Mutations at the interface between a nanobody and a GCN5-related N-acetyltransferase

The site on the GCN5-related N-acetyltransferase from Terriglobus saanensis posed a problem of mixed chemistry. Its strands, helices and loops placed hydrophobic side chains beside charged residues and exposed backbone, so a binder had to cover nonpolar surface without leaving polar groups buried and unpaired. All structures and outcomes described here were computed predictions, and none was tested by experiment.

Target sequence: MIRRAVLGDIEAMRELATEAKEAPHWLEADYRALVEVGVSGVAEIEGVLAGFICGRVLLPGLEAELESIVVAKKYRRQGVGKALSDWLLHAIAAKEVRLEVRESNAAARSMYRAMGFEDVGLRRGYYSQPVEDAILMLRTDVSR

Starting nanobody: EVQLVESGGGLVQAGGSLRLSCVASGIDFDDDVLAWYRQPPGNERDWVATIGEIAILYADSVKGRFTVSRDNAKNTLYLQMNSLEPEDTATYYCWDDDRNIWGQGTLVTVSS

Folding the sequences together gives this model.
Amino acid sequence: MIRRAVLGDIEAMRELATEAKEAPHWLEADYRALVEVGVSGVAEIEGVLAGFICGRVLLPGLEAELESIVVAKKYRRQGVGKALSDWLLHAIAAKEVRLEVRESNAAARSMYRAMGFEDVGLRRGYYSQPVEDAILMLRTDVSR
Amino acid sequence: EVQLVESGGGLVQAGGSLRLSCVASGIDFDDDVLAWYRQPPGNERDWVATIGEIAILYADSVKGRFTVSRDNAKNTLYLQMNSLEPEDTATYYCWDDDRNIWGQGTLVTVSS
Repeated sequence: MIRRAVLGDIEAMRELATEAKEAPHWLEADYRALVEVGVSGVAEIEGVLAGFICGRVLLPGLEAELESIVVAKKYRRQGVGKALSDWLLHAIAAKEVRLEVRESNAAARSMYRAMGFEDVGLRRGYYSQPVEDAILMLRTDVSR
Repeated sequence: EVQLVESGGGLVQAGGSLRLSCVASGIDFDDDVLAWYRQPPGNERDWVATIGEIAILYADSVKGRFTVSRDNAKNTLYLQMNSLEPEDTATYYCWDDDRNIWGQGTLVTVSS
């Protein structure tokens, strides 16, 4: 099941993020803000957190940002990431959604392109450990 | 040529049931990750359900009412839809995630 994240999910979300080398190193307060003010979802399979997604509304109905997506190693390549992303796009209901992704992350970039995201820019040295450029991607919802 | 073909849509009364099928030709589904999406009139295509090798996921709006399943011997993906509501009115699409291909869609109309 994919559902809206609640405050009670934050501990499990943070634990999952520590297992994923590509996940952000956010503080509890960052997660709390994304759950309370943002639009965040969790994928739950047989009572276990299989993944999560966090987004922010920048301008209601107009602009939003995909902040993070984390999928548990056991559940990778099962469609969890795409399902979470599609859930977010529906729940956030913004005309434009943007994100940053590591240039080397071909799998994520391919998934986002299949969802209608396009490359719109680059930020040099945006990521660390290792240092890497970010590709900026944008999706415009023409039906809205 | 590789194609996904949905069938089983139609007009149904609220509270009714339908079973959708998606048959692949030109490929075998095997252990591909498969999904159902729906596009309500005048709206974007929304995710409904995903079935992988070890994972089955549902959108919150269909949980407990819809069941996704697959029969690899028939190369077919199914969506059993129960307790249908007018909000379920949409064109339903089959998706093969591993191959990045869509079916052509089947229309479901739920009348009140």

Residues were numbered sequentially along each chain, without an antibody numbering scheme, and belong to the nanobody unless assigned to the target. Each step mutated the template, meaning the best design up to that point, and was compared with it.

Step 1 combined Val33Gln in CDR1 with Thr50Arg, Leu57Phe and Tyr58Trp in CDR2, and predicted binding strength shrank sharply. In the template, Val33 lay against target Gln78, Thr50 against target Gly79, and Leu57 against target Ile2, Ile45 and Val80. The variant could not be placed reliably. Its larger side chains may have crowded this surface, and the template was kept.

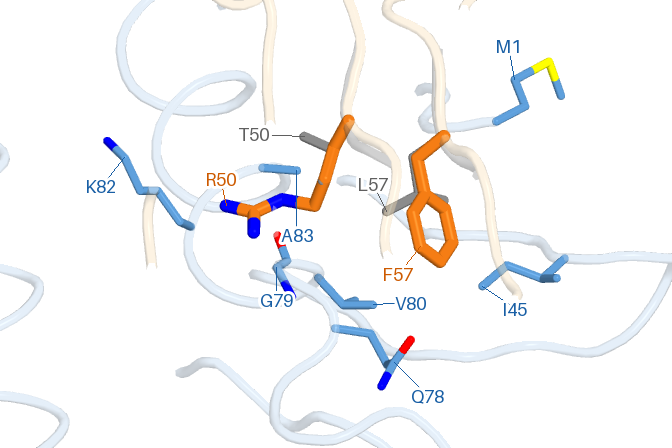
Leu57Phe and Thr50Arg are overlaid on the template's pose near target Ile45, Gly79 and Val80, with old side chains gray, new ones orange and target residues blue. These views use one predicted model apiece and draw its polar contacts as dashes; a bond that most other predictions lack is treated as absent in the text.

With Val33Leu, Thr50Tyr, Ala55Gly and Tyr58Leu in step 2, computed binding came out far weaker than for the template. Val33 and Ala55 had both rested on target Gln78. An aromatic ring at position 50 may have been too bulky beside target Gly79, but no dependable binding geometry emerged to show this. The set was discarded.

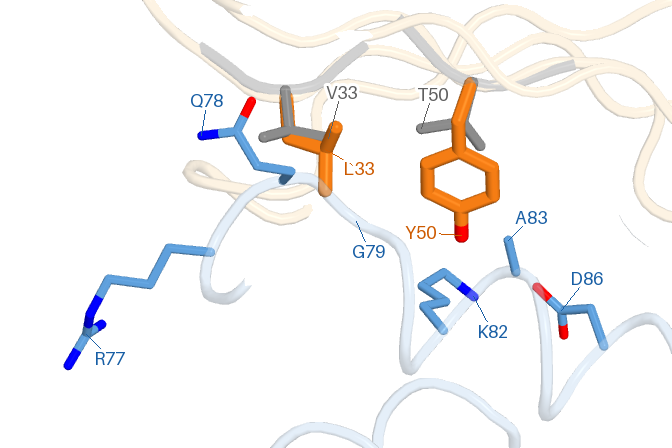
Thr50Tyr and Val33Leu are overlaid on the template's pose near target Gln78, Gly79 and Lys82.

Taken alone, Tyr58Ser in step 3 was predicted to give tighter binding. Position 58 kept its backbone hydrogen bond to the backbone of target Ile2, an interaction that did not need the ring, and framework Asp60 gained packing against target Arg3. The small serine may have let this segment sit more comfortably along the target strand. This variant became the template.

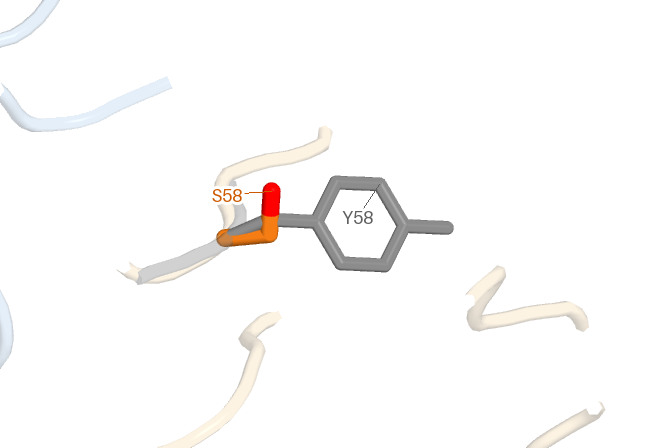
Tyr58Ser is shown with no target residue near enough to be drawn.

Modelling of step 4 suggested that Gly52Ala, Ile54Lys, Ala55Ile and Ser58Tyr greatly loosened binding. Ile54 had packed against target Lys74, Tyr75 and Gln78, so a lysine there could have brought like charges together. The set also undid the favorable serine substitution. The variant's position was too uncertain to distinguish these explanations, and it was dropped.

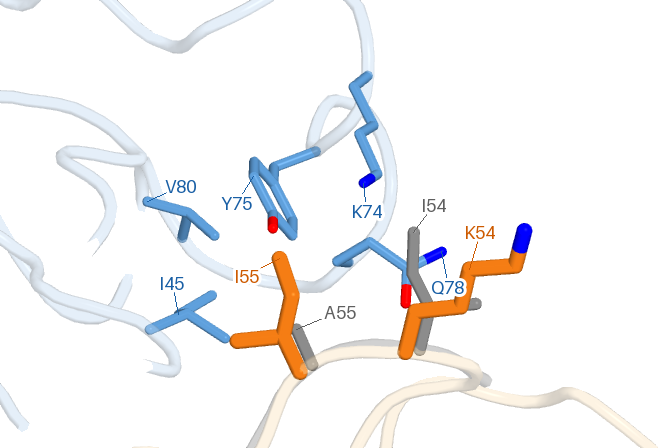
Ala55Ile and Ile54Lys are superimposed on the template's pose beside target Lys74, Tyr75 and Gln78.

In step 5, the predicted effect of Thr50Ile, Gly52Ala and Ser58Asp on binding was strongly negative. Thr50 had met target Gly79, while Gly52 only grazed target Gln78. Added bulk may have hindered this close approach, although no reliable complex was obtained. The template stood.

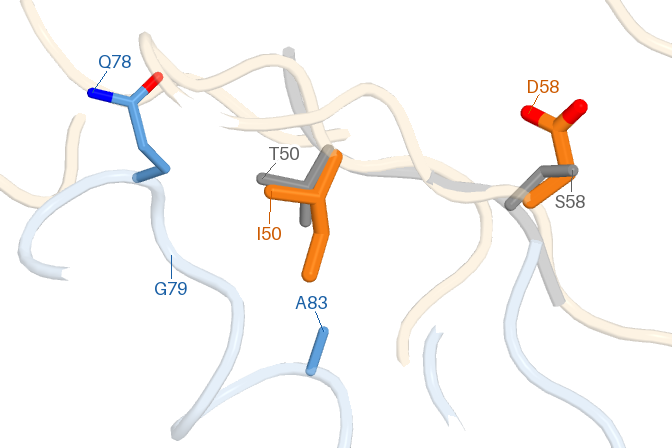
Thr50Ile and Ser58Asp are superimposed on the template's pose with target Gln78, Gly79 and Ala83.

For the Ala55Leu variant of step 6, computed binding strength fell steeply. Leucine reached target Ile45 and Tyr75 as well as Gln78, but position 55 lost its backbone hydrogen bond to target Gln78, and Ile54 came away from target Lys74. Broader hydrophobic contact was thus not sufficient in this template, and alanine was retained.

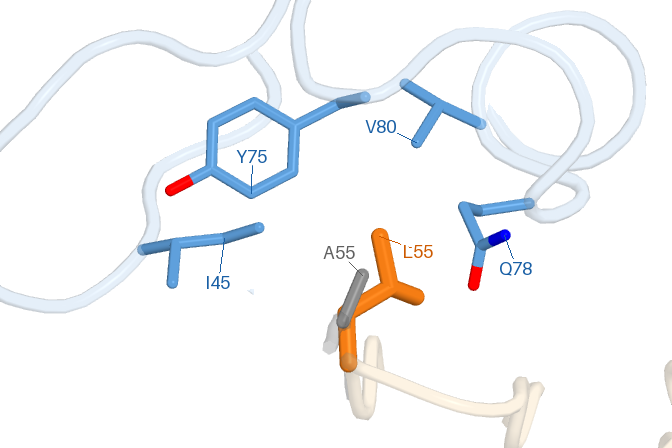
Ala55Leu is shown among target Ile45, Tyr75, Gln78 and Val80.

With Asp97Gly in CDR3, step 7 gave much weaker predicted binding. Aspartate had only brushed target Lys82, and glycine made no persistent contact, so the contacts alone did not explain the size of the loss. Removal of a longer-range charge attraction or added loop flexibility may have contributed. Asp97 stayed.

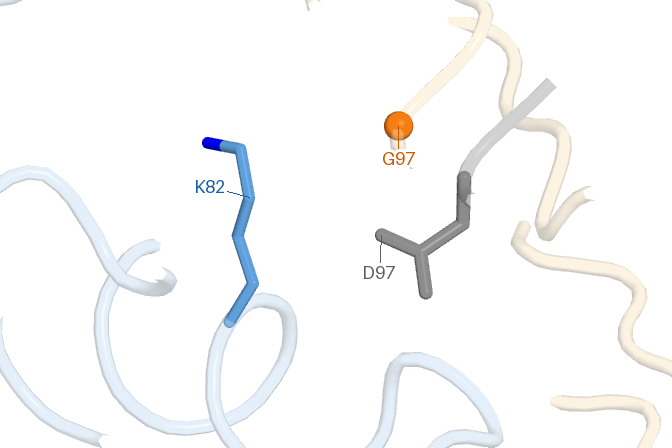
Asp97Gly is shown beside target Lys82.

Taken as a whole, the Val33Thr, Ile54Arg and Leu57Phe variant of step 8 was expected to bind far less tightly. Leu57 had fitted against target Met1, Ile2, Ile45 and Val80, where a rigid ring may have been awkward, and arginine at 54 risked repulsion from target Lys74. The new contacts could not be established, and the set was rejected.

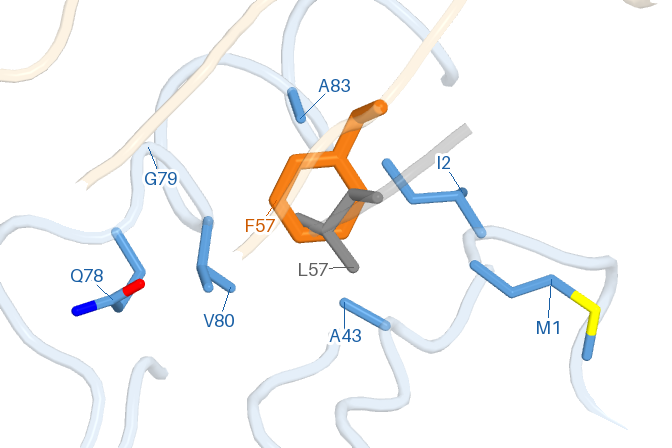
Leu57Phe is shown with target Met1, Ile2, Ala43 and Val80.

The modelled complex of step 9 suggested that Val33Pro, Ile56Thr and Ala59Val tightened binding. Proline preserved the packing against target Gln78 and may have stiffened CDR1. Thr56 remained peripheral, while Val59 lightly touched target Trp87 in addition to Ile2. Nearby, Leu57 gained target Ala43 and Asp60 gained target Met1. No mutation could be credited separately, and all three entered the template.

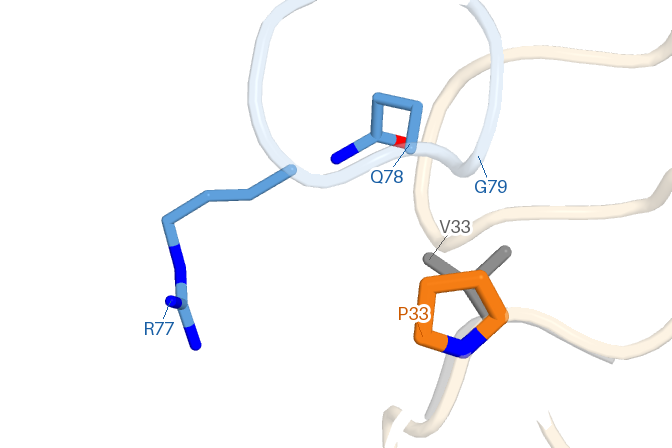
Val33Pro is shown beside target Arg77, Gln78 and Gly79.

In step 10, Pro33Asn, Gly52Tyr, Leu57Ser and Asp97Tyr had a large negative effect on predicted binding. A small polar serine probably could not cover the hydrophobic target patch beneath Leu57, and tyrosine at 52 added considerable bulk near target Gln78. No trustworthy pose was found, and the template was unchanged.

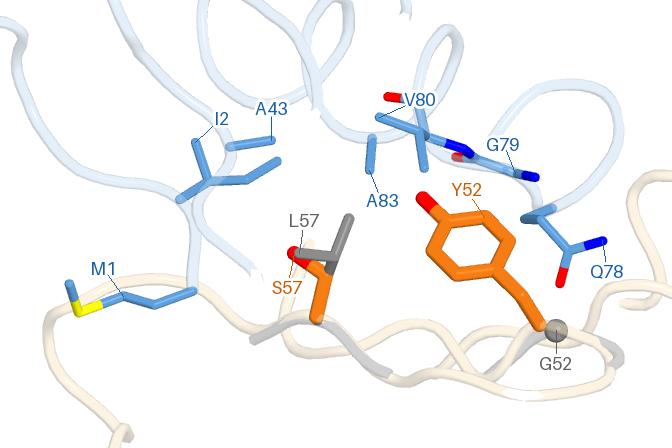
Leu57Ser and Gly52Tyr are laid over the template's pose near target Ile2, Gln78 and Val80.

For step 11, comprising Glu53Gln, Thr56Asn, Leu57Glu and Val59Tyr, expected binding strength shrank greatly. Glu53 had bonded to target Gln78 through backbone, and positions 56 and 59 had been marginal. Placing a carboxylate on the nonpolar patch covered by Leu57 was therefore a plausible cause, though the variant's placement was unresolved. It was not kept.

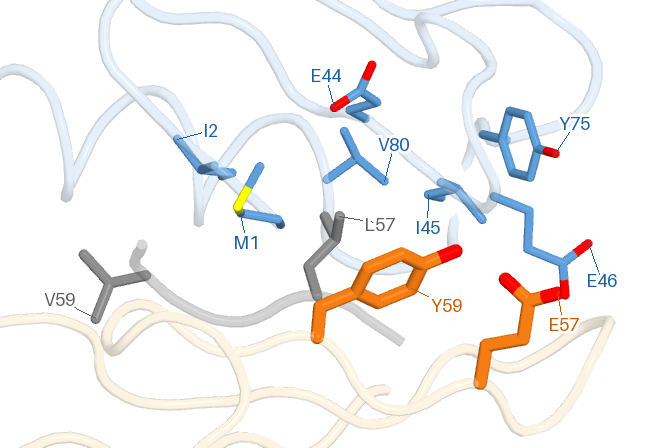
Leu57Glu and Val59Tyr are laid over the template's pose with target Met1, Ile2, Ile45 and Val80.

With Glu53Leu, Leu57Ile, Ser58Gly and Trp95Pro in step 12, modelled binding came out far weaker. Trp95 in CDR3 had lain against target Lys82. Proline removed that broad ring and may have distorted the backbone, while isoleucine altered the branching at 57. No clear binding mode was available to separate these effects, and the template remained.

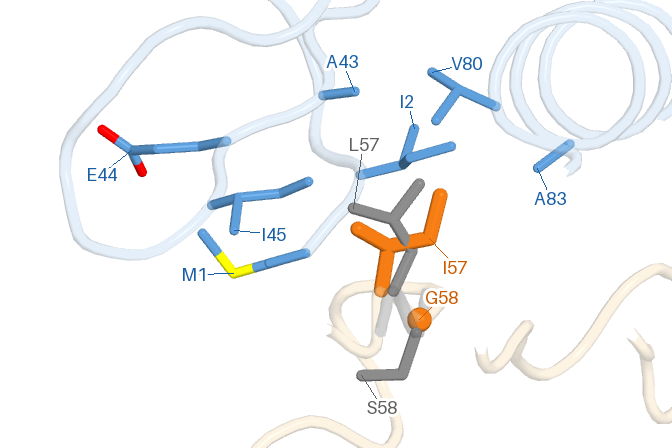
Leu57Ile and Ser58Gly are overlaid on the template's pose near target Ile2, Ala43, Ile45 and Val80.

Taken together, Asp28Ile, Phe29Ser, Ala55Leu and Asn100Gln in step 13 were predicted to give tighter binding. Leu55 packed against target Ile45, Tyr75, Gln78 and Val80, and Pro33 gained target Gly79. CDR1 positions 28 and 29 had no lasting target contact before or after, and CDR3 position 100 still only skimmed target Ala114.

As in step 6, position 55 lost its backbone hydrogen bond and Ile54 lost target Lys74, so those losses could not account for the opposite outcomes. The accompanying mutations, or those inherited from step 9, may have helped leucine settle against target Val80, but no variant isolated this. All four were carried forward.

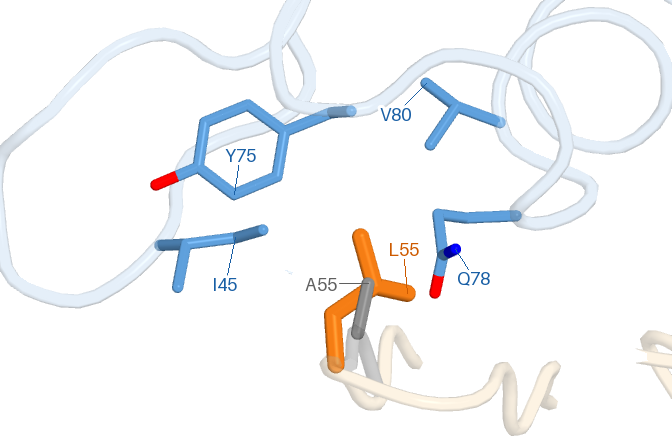
Ala55Leu is shown with target Ile45, Tyr75, Gln78 and Val80.

The model for step 14 indicated that Glu53His, Ser58Tyr, Val59Trp and Trp95Glu loosened binding considerably. Trp59 packed against target Trp87 and His90, and both Glu95 and Asp97 formed salt bridges with target Lys82. However, Tyr37 lost its hydrogen bond to that lysine, and Leu57 withdrew from target Ile2 and Ala43. The new interactions apparently did not repay these losses and the removal of the Trp95 ring. The set was dropped.

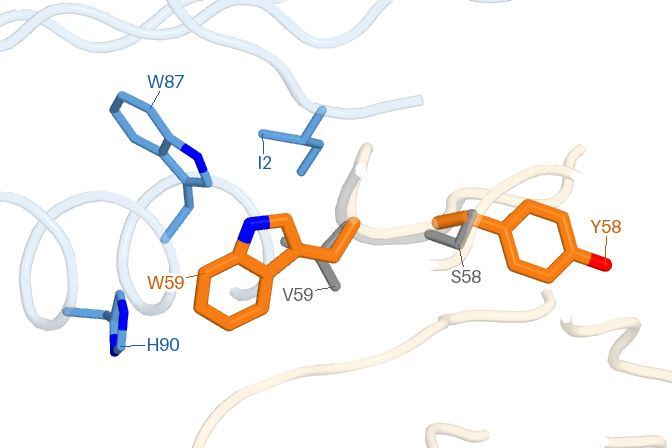
Val59Trp and Ser58Tyr are shown with target Ile2, Trp87 and His90.

In step 15, the computed effect of Ile54Thr, Leu55Lys and Ser58Arg on binding was strongly negative. Thr54 added a hydrogen bond to target Gln78, and Lys55 formed a salt bridge with target Glu46. Yet position 54 lost its packing, position 55 lost target Val80, and Leu57 lost target Ala43. Polar groups must shed water to pair, which may have made them poor substitutes here. The template was retained.

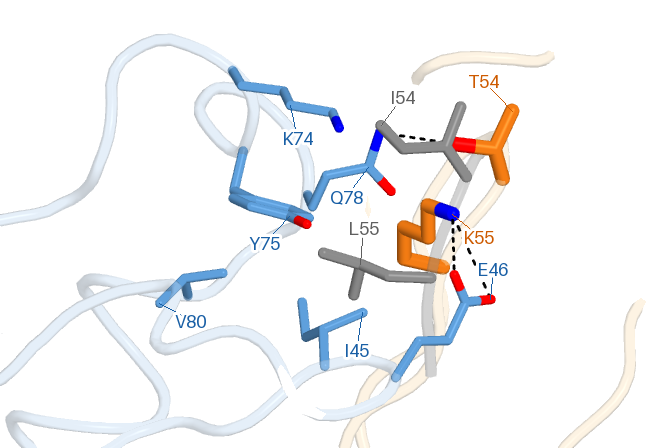
Leu55Lys and Ile54Thr are shown among target Glu46, Tyr75, Gln78 and Val80.

For step 16, in which Pro33Val, Ser58Tyr and Val59Ala restored starting residues, predicted binding strength dropped sharply. Val33 kept target Gln78 but lost Gly79, Ala59 made no stable contact, Leu57 left target Ala43, and Asp60 left target Arg3. This reversal of earlier gains supported the value of the three replaced residues as a group, and the variant was set aside.

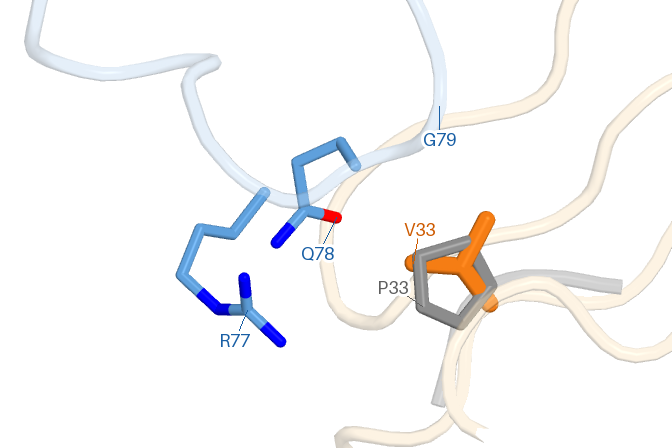
Pro33Val is shown beside target Arg77, Gln78 and Gly79.

The best design overall came from step 13 and carried Asp28Ile, Phe29Ser, Val33Pro, Ala55Leu, Ile56Thr, Tyr58Ser, Ala59Val and Asn100Gln. It was predicted to bind far better than the starting nanobody, and its interface was modelled with confidence.

Final sequence: EVQLVESGGGLVQAGGSLRLSCVASGIISDDDPLAWYRQPPGNERDWVATIGEILTLSVDSVKGRFTVSRDNAKNTLYLQMNSLEPEDTATYYCWDDDRQIWGQGTLVTVSS

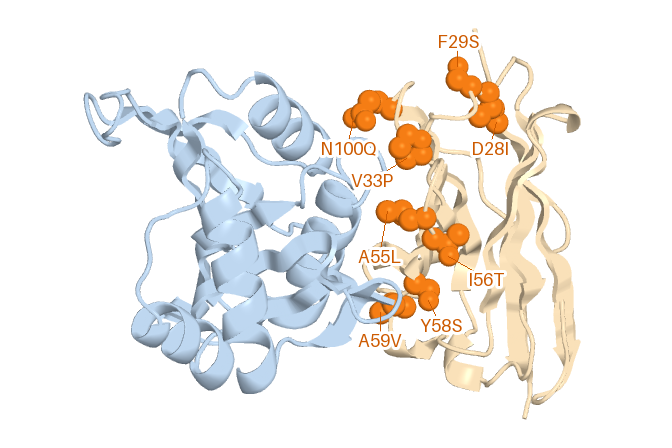
The whole final complex is shown with the target pale blue, the nanobody pale orange and side chains that differ from the start as orange spheres.

For this target, the predictions favored aliphatic side chains in CDR2: Leu57 on target Met1, Ile2, Ala43, Ile45 and Val80, with Ile54 on target Tyr75 and Gln78. Leu55 extended this surface but was favored only in combination with other mutations. Compact Pro33, Thr50 and Gly52 suited the region around target Gln78 and Gly79. Backbone hydrogen bonds tied positions 53 and 54 to target Gln78 and positions 58 and 60 to target Ile2, with serine preferred over tyrosine at 58.

The predictions also favored keeping aromatic Trp95 and acidic Asp97 near target Lys82. Framework contacts, never varied, supplied much of the remainder: Tyr37 hydrogen-bonded to target Lys82 and Asp86, Glu44 paired with target Arg139 and Arg144, Asp46 bonded to target His90, and Trp47 covered target Ile2 and Ala83. The changes to avoid were added bulk at 50 or 52, positive charge at 54 or 55, replacement of Leu57, and salt bridges gained at the expense of packing, although each of these cautions rested on variants with several mutations.